The starting design was a nanobody directed at a glutaredoxin-like domain-containing protein from Actinomycetes.

Target sequence: MNDQSGDSTAEASTAPATTAPVTVTLMVRRTCGSCARVREQISPVCAALGVRLEVVDVDAETALAVEFGDRVPVVLVDDEEIACWEIDDEELEDAVRAARAARA

Starting sequence: EVQLVESGGGLVQPGGSLRLSCAASGFTISDYAMSWVRQAPGKGLEWIGRIRSGLGPLYNPSLESLVTISRDNSKNTLYLQMNSLRAEDTATYYCARGSPASIGANIKRLDYWGQGTTVTVSS

All structures and effects described here were computed, and none was measured. Numbering runs sequentially along each chain and follows no antibody scheme.

In CDR2, binder R50 and R52 formed salt bridges with target E54 and E61. CDR3 gathered around target D79, hydrogen bonding to it through S102 and the backbones of I103 and G104, while R109 paired with target E80. Framework W47 lay against target A20 and P21. Each step modified the incumbent, the best design so far, and only improvements were carried forward.

## Step 1: I103 and R109

With I103->L + R109->Y, the binder was predicted to hold the target less firmly. I103 had rested on target T25 and D79, and tyrosine cannot reproduce R109's salt bridge to target E80. The variant had no reliable pose, and neither change could be blamed individually.

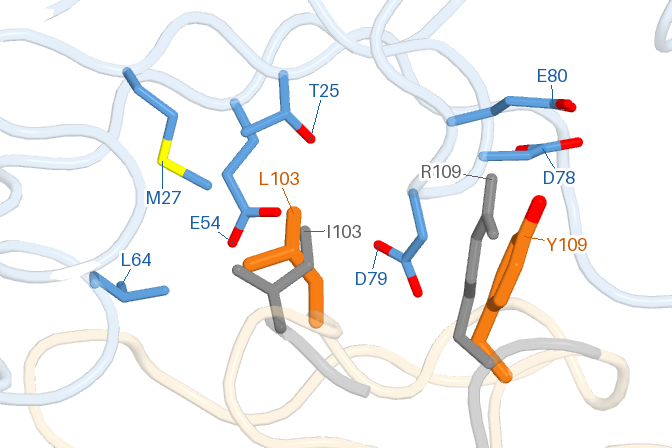
I103->L + R109->Y near target T25, D79 and E80, with old side chains gray, new ones orange and target residues blue. Here and below, any dashes link polar atoms that lie close in one sampled model; some don't hold up in repeat predictions, and the text doesn't count them.

## Step 2: I103 and N106

I103->P + N106->T was expected to weaken the complex. Binder N106 had hydrogen bonded to the backbone of target D78. Proline lacks an amide hydrogen and may have broken the backbone bond from position 103 to target D79, though the new arrangement was uncertain.

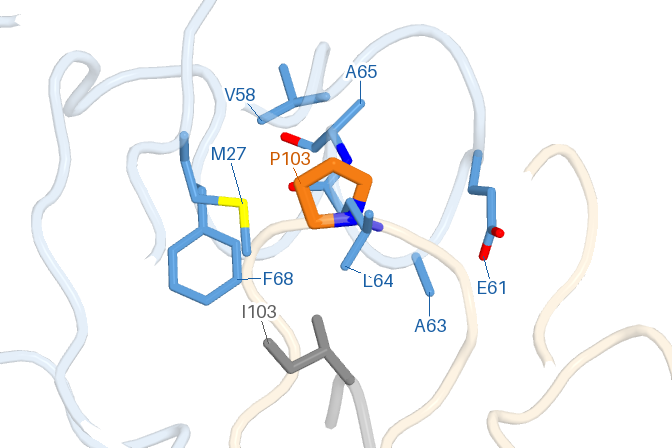
I103->P laid onto the incumbent's pose, with target M27, L64 and F68.

## Step 3: I103

Predicted affinity declined with I103->V. Valine is one carbon shorter than isoleucine and perhaps reached target T25 less well, but no dependable pose emerged to confirm this.

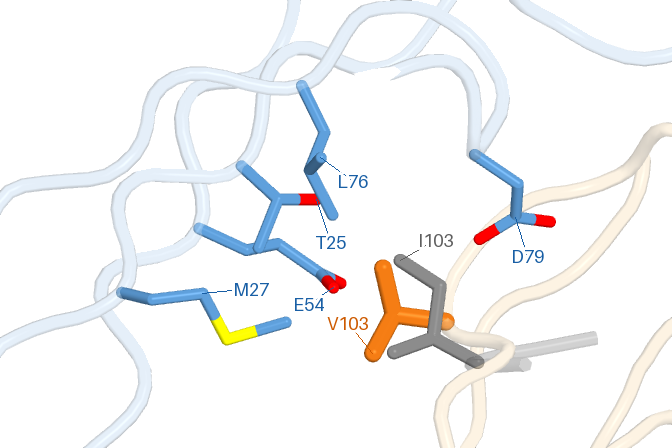
I103->V with target T25, L76 and D79.

## Step 4: L55 and G104

L55->W + G104->H was a computed loss for binding. L55 had contacted target V56, and the G104 backbone had bonded to target D79. Either bulky ring could have crowded its site; the variant could not be placed confidently.

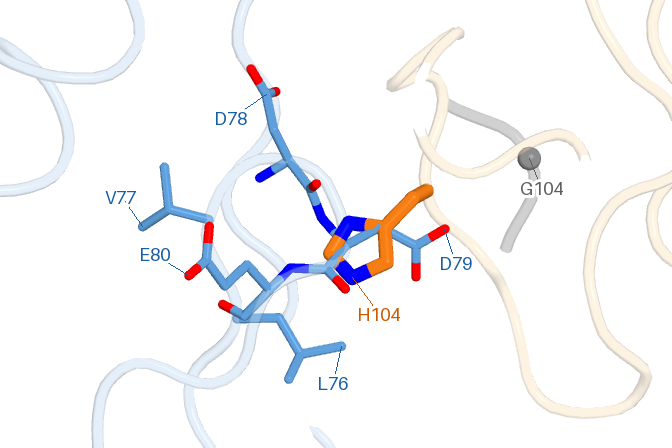
G104->H laid onto the incumbent's pose, with target D78, D79 and E80.

## Step 5: R109

The R109->P variant's modelled engagement with the target faded. Arginine had lain against target D79 and paired with E80. The new pose was unresolved, but losing a positive charge beside these acids, or constraining the loop with proline, could account for the decline.

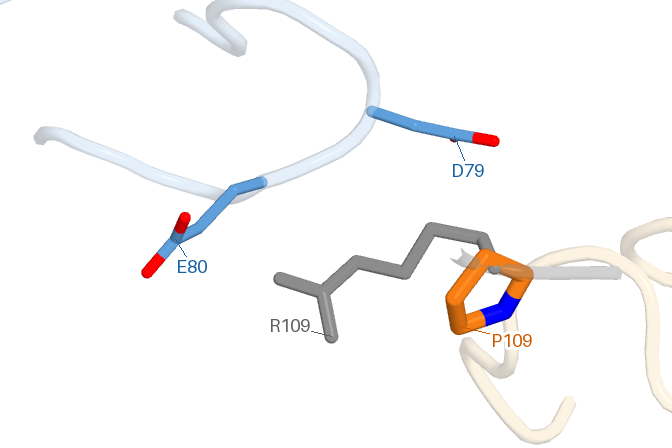
R109->P laid onto the incumbent's pose, with target D79 and E80.

## Step 6: A105

After A105->L, the binder was predicted to bind more strongly, and this variant became the incumbent. Alanine had only grazed target A20, D79 and R103, whereas leucine packed against target T23, suggesting that it filled unused space.

The pose also shifted. Binder N60 gained a hydrogen bond to target T19, while binder R52, L55 and N106 lost their respective interactions with target L64, V56 and the D78 backbone.

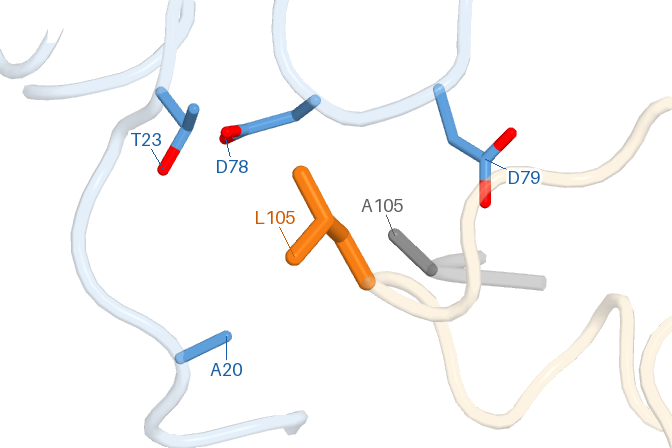
A105->L with target A20, T23, D78 and D79.

## Step 7: Y32, A101 and G104

With Y32->N + A101->W + G104->N, the modelled binder held the target far less firmly and had no clear pose. Y32 had only brushed target E61, but A101 had sat against target E67 and F68, and G104 had bonded to target D79. Enlarging the two small residues may have disrupted a close fit.

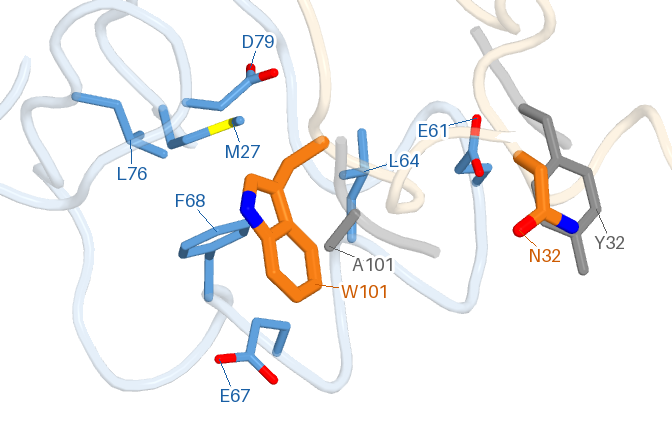
A101->W and Y32->N with target E61, E67 and F68.

## Step 8: A33

A33->R was expected to weaken the complex greatly. This CDR1 alanine had made marginal contact with target E61. Although arginine complements that charge, no trustworthy pose resulted, possibly because so long a side chain had no room.

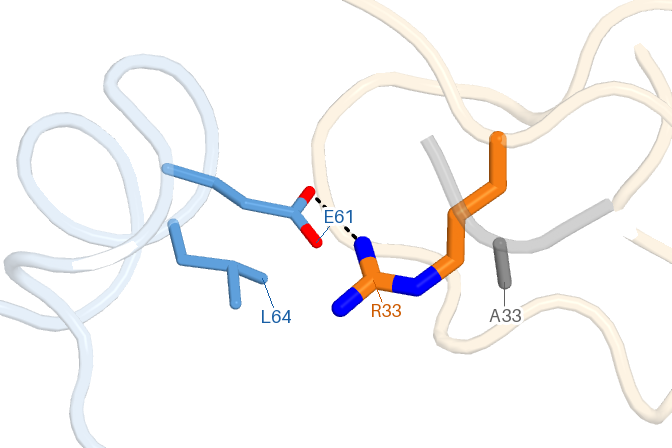
A33->R with target E61 and L64.

## Step 9: A101

Predicted affinity fell below the incumbent's with A101->Y. The variant's contacts could not be assigned, but the space against target E67 and F68 probably suited a methyl group better than an aromatic ring.

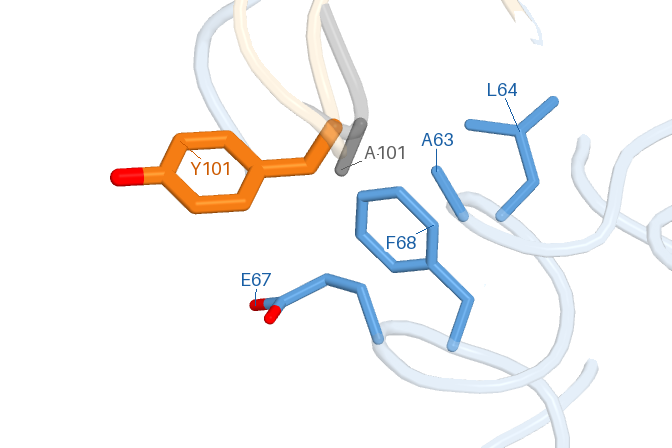
A101->Y with target A63, L64, E67 and F68.

## Step 10: L55 and R109

L55->R + R109->N was a large computed loss for binding. L55 had leaned on target E54, and R109 had held target D79 through packing, a salt bridge and a hydrogen bond to its backbone. Losing either set of contacts could have mattered, and the variant's placement was uncertain.

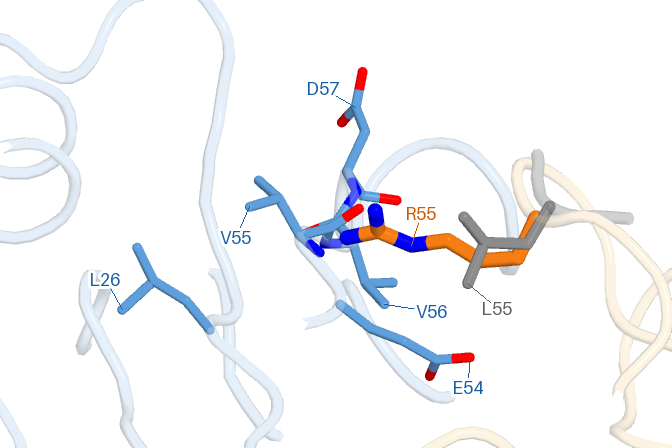
L55->R laid onto the incumbent's pose, with target E54, V56 and D57.

## Step 11: A101

The A101->W variant's predicted engagement faded sharply, leaving no credible pose. Tryptophan alone was thus enough for a loss like that in step 7. It also fared worse than the smaller tyrosine, consistent with limited room beside target E67 and F68.

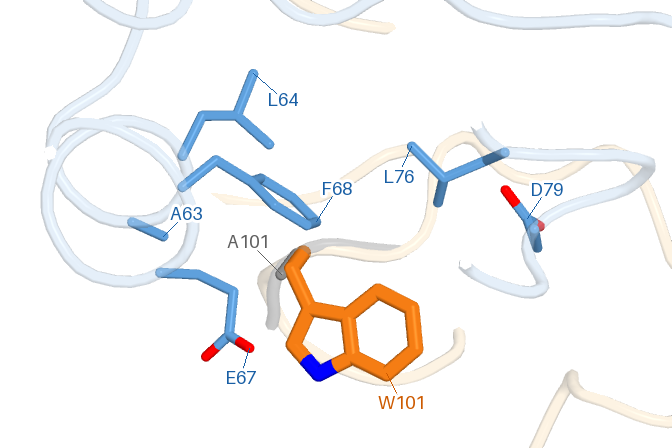
A101->W with target A63, E67 and F68.

## Step 12: G56 and K108

Changed by G56->P + K108->E, the binder was expected to bind more strongly, and both changes were carried forward. Neither position contacted the target consistently before or after. Elsewhere, binder I103 gained packing against target D78, and L105 against target A20 and D78. The benefit may have been indirect, through loop shape, and could not be credited to one change.

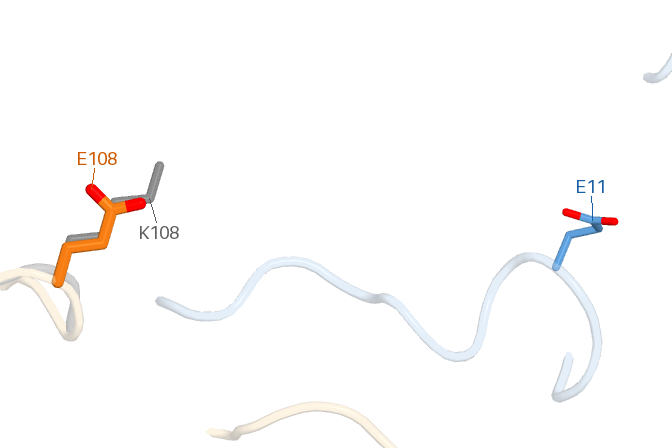
K108->E with target E11.

## Step 13: Y32 and S53

With Y32->L + S53->K, the binder was predicted to hold the target less firmly. S53 had packed against target E61 and made a backbone hydrogen bond to it; lysine scarcely reached it despite its opposite charge. Position 32 lost its faint contact with E61, and as the pose shifted, binder I103 left target D78. These losses plausibly explained the decline.

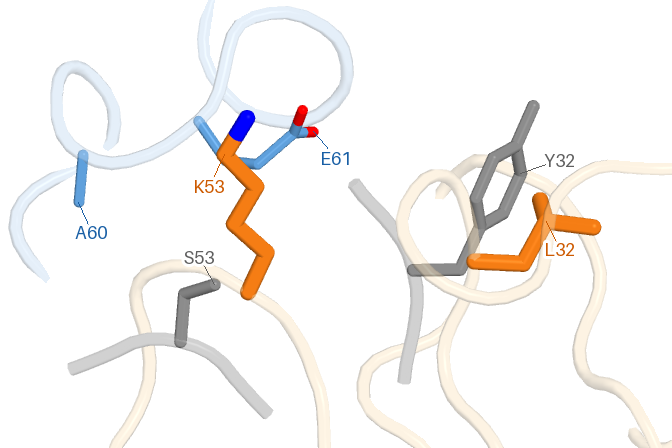
S53->K and Y32->L with target A60 and E61.

## Step 14: L55

L55->V was expected to strengthen the complex and was adopted. Both side chains rested on target E54, and binder R109 lost its hydrogen bond to the target D79 backbone. The contacts did not explain the gain.

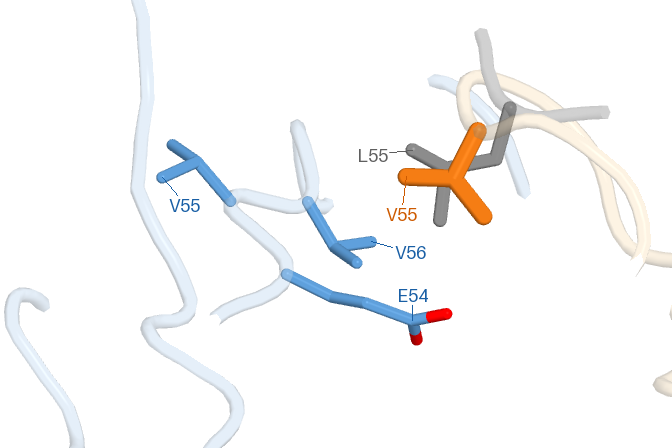
L55->V with target E54, V55 and V56.

## Step 15: Y59

Computed affinity declined with Y59->R. Tyrosine and arginine each only skimmed target P21, so the interface offered no clear cause.

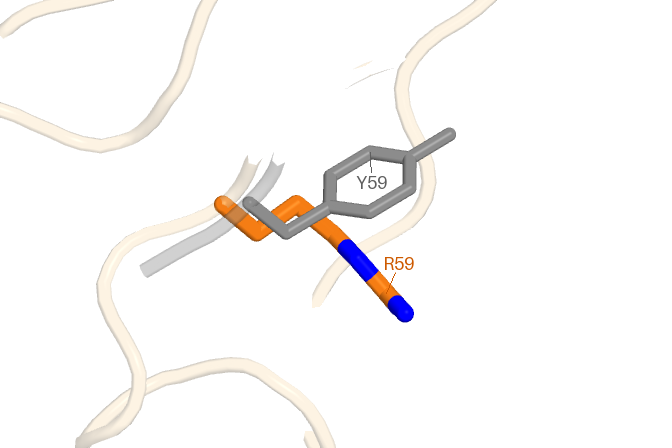
Y59->R, with no target residue close enough to be drawn.

## Step 16: I103 and N106

I103->L + N106->Y was a predicted gain for binding and gave a new incumbent. I103 had packed against target D78 and D79; leucine met target T25, L76 and D79, without the earlier backbone hydrogen bond. Y106 covered target D78 and D79, where asparagine had hardly made contact, while binder L105 lost target T23.

Broader packing may have outweighed those losses. I103->L had also appeared in the decline at step 1, so the accompanying change or the intervening ones apparently mattered.

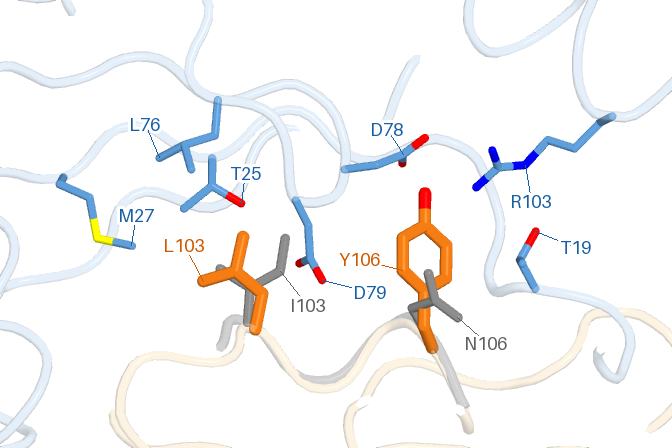
I103->L + N106->Y with target T25, L76, D78 and D79.

## Step 17: R50

Modelled engagement dropped steeply with R50->A, and no reliable pose remained. Binder R50 had formed a salt bridge with target E54 while sitting near the like-charged target R52. The bridge was probably worth much more than relief from that repulsion.

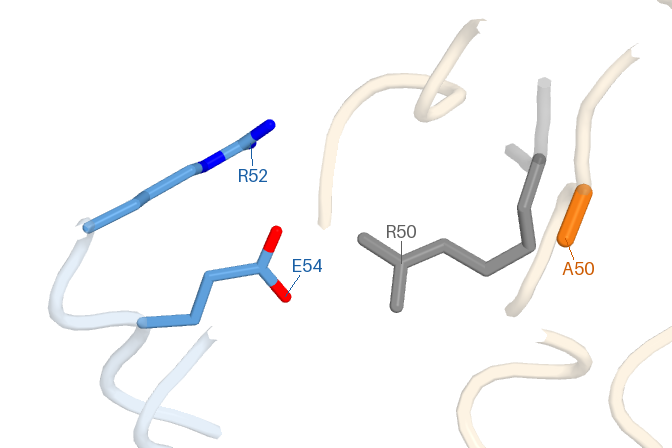
R50->A with target R52 and E54.

## Step 18: V55, Y106 and E108

After V55->I + Y106->G + E108->K, the binder was predicted to bind more strongly, and all three changes were kept. Isoleucine retained contact with target E54 and added V56. G106 gave up target D78 and D79 and lightly touched T18 and T19. E108 had grazed target P16, whereas the restored lysine had no lasting contact.

Binder E46 gained packing against target P16, and W47 against target T18, along with a backbone hydrogen bond to A17. Binder R50 no longer sat close to target R52, P56 lost a backbone bond to that residue, and L58 left target P21. Glycine may have let the target's loop settle closer, but its effect was not isolated.

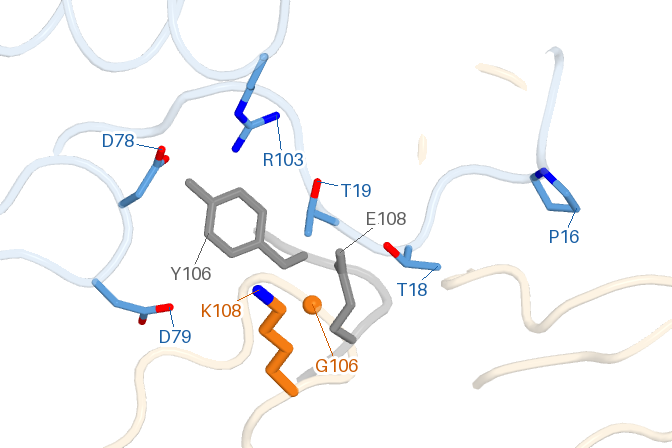
Y106->G and E108->K with target P16, T18, T19, D78 and D79.

## The resulting design

Step 18 gave the best design, with a confidently modelled interface and predicted binding far better than at the start. Its net changes were L55->I + G56->P + I103->L + A105->L + N106->G.

Final sequence: EVQLVESGGGLVQPGGSLRLSCAASGFTISDYAMSWVRQAPGKGLEWIGRIRSGIPPLYNPSLESLVTISRDNSKNTLYLQMNSLRAEDTATYYCARGSPASLGLGIKRLDYWGQGTTVTVSS

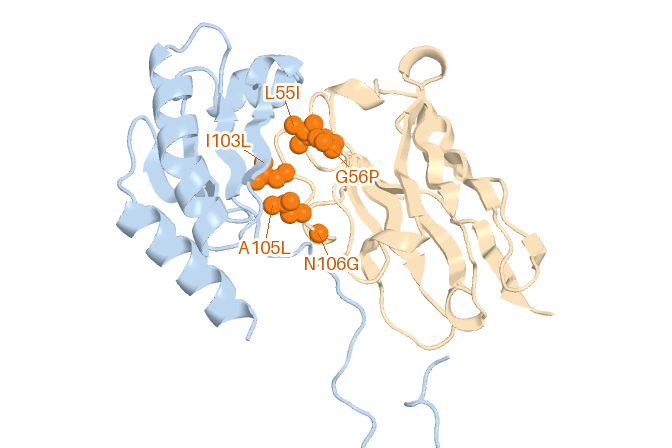
The whole final complex, with the target pale blue, the binder pale orange and side chains that differ from the start as orange spheres.

## What the predictions favored

The favored interface combined salt bridges, aliphatic packing and backbone pairing. Binder arginines at 50 and 52 paired with target E54 and E61, and R109 lay against target D79. Branched hydrophobic residues suited binder position 55, beside target E54 and V56; position 103, against target L76; and position 105, against target A20, T23 and D78. Binder W47, I107 and L105 paired backbone to backbone with target A17, T18 and A20, respectively, while binder E46, L58 and P61 packed along the same loop.

The predictions favored keeping alanine at binder positions 33 and 101, avoiding arginine at the former and large aromatics at the latter. They also disfavored removing R50, placing proline at 109, shortening 103 to valine and introducing arginine at 59. Replacing G104 or S53 accompanied losses only in combination with other changes, so the case for preserving those two was less certain.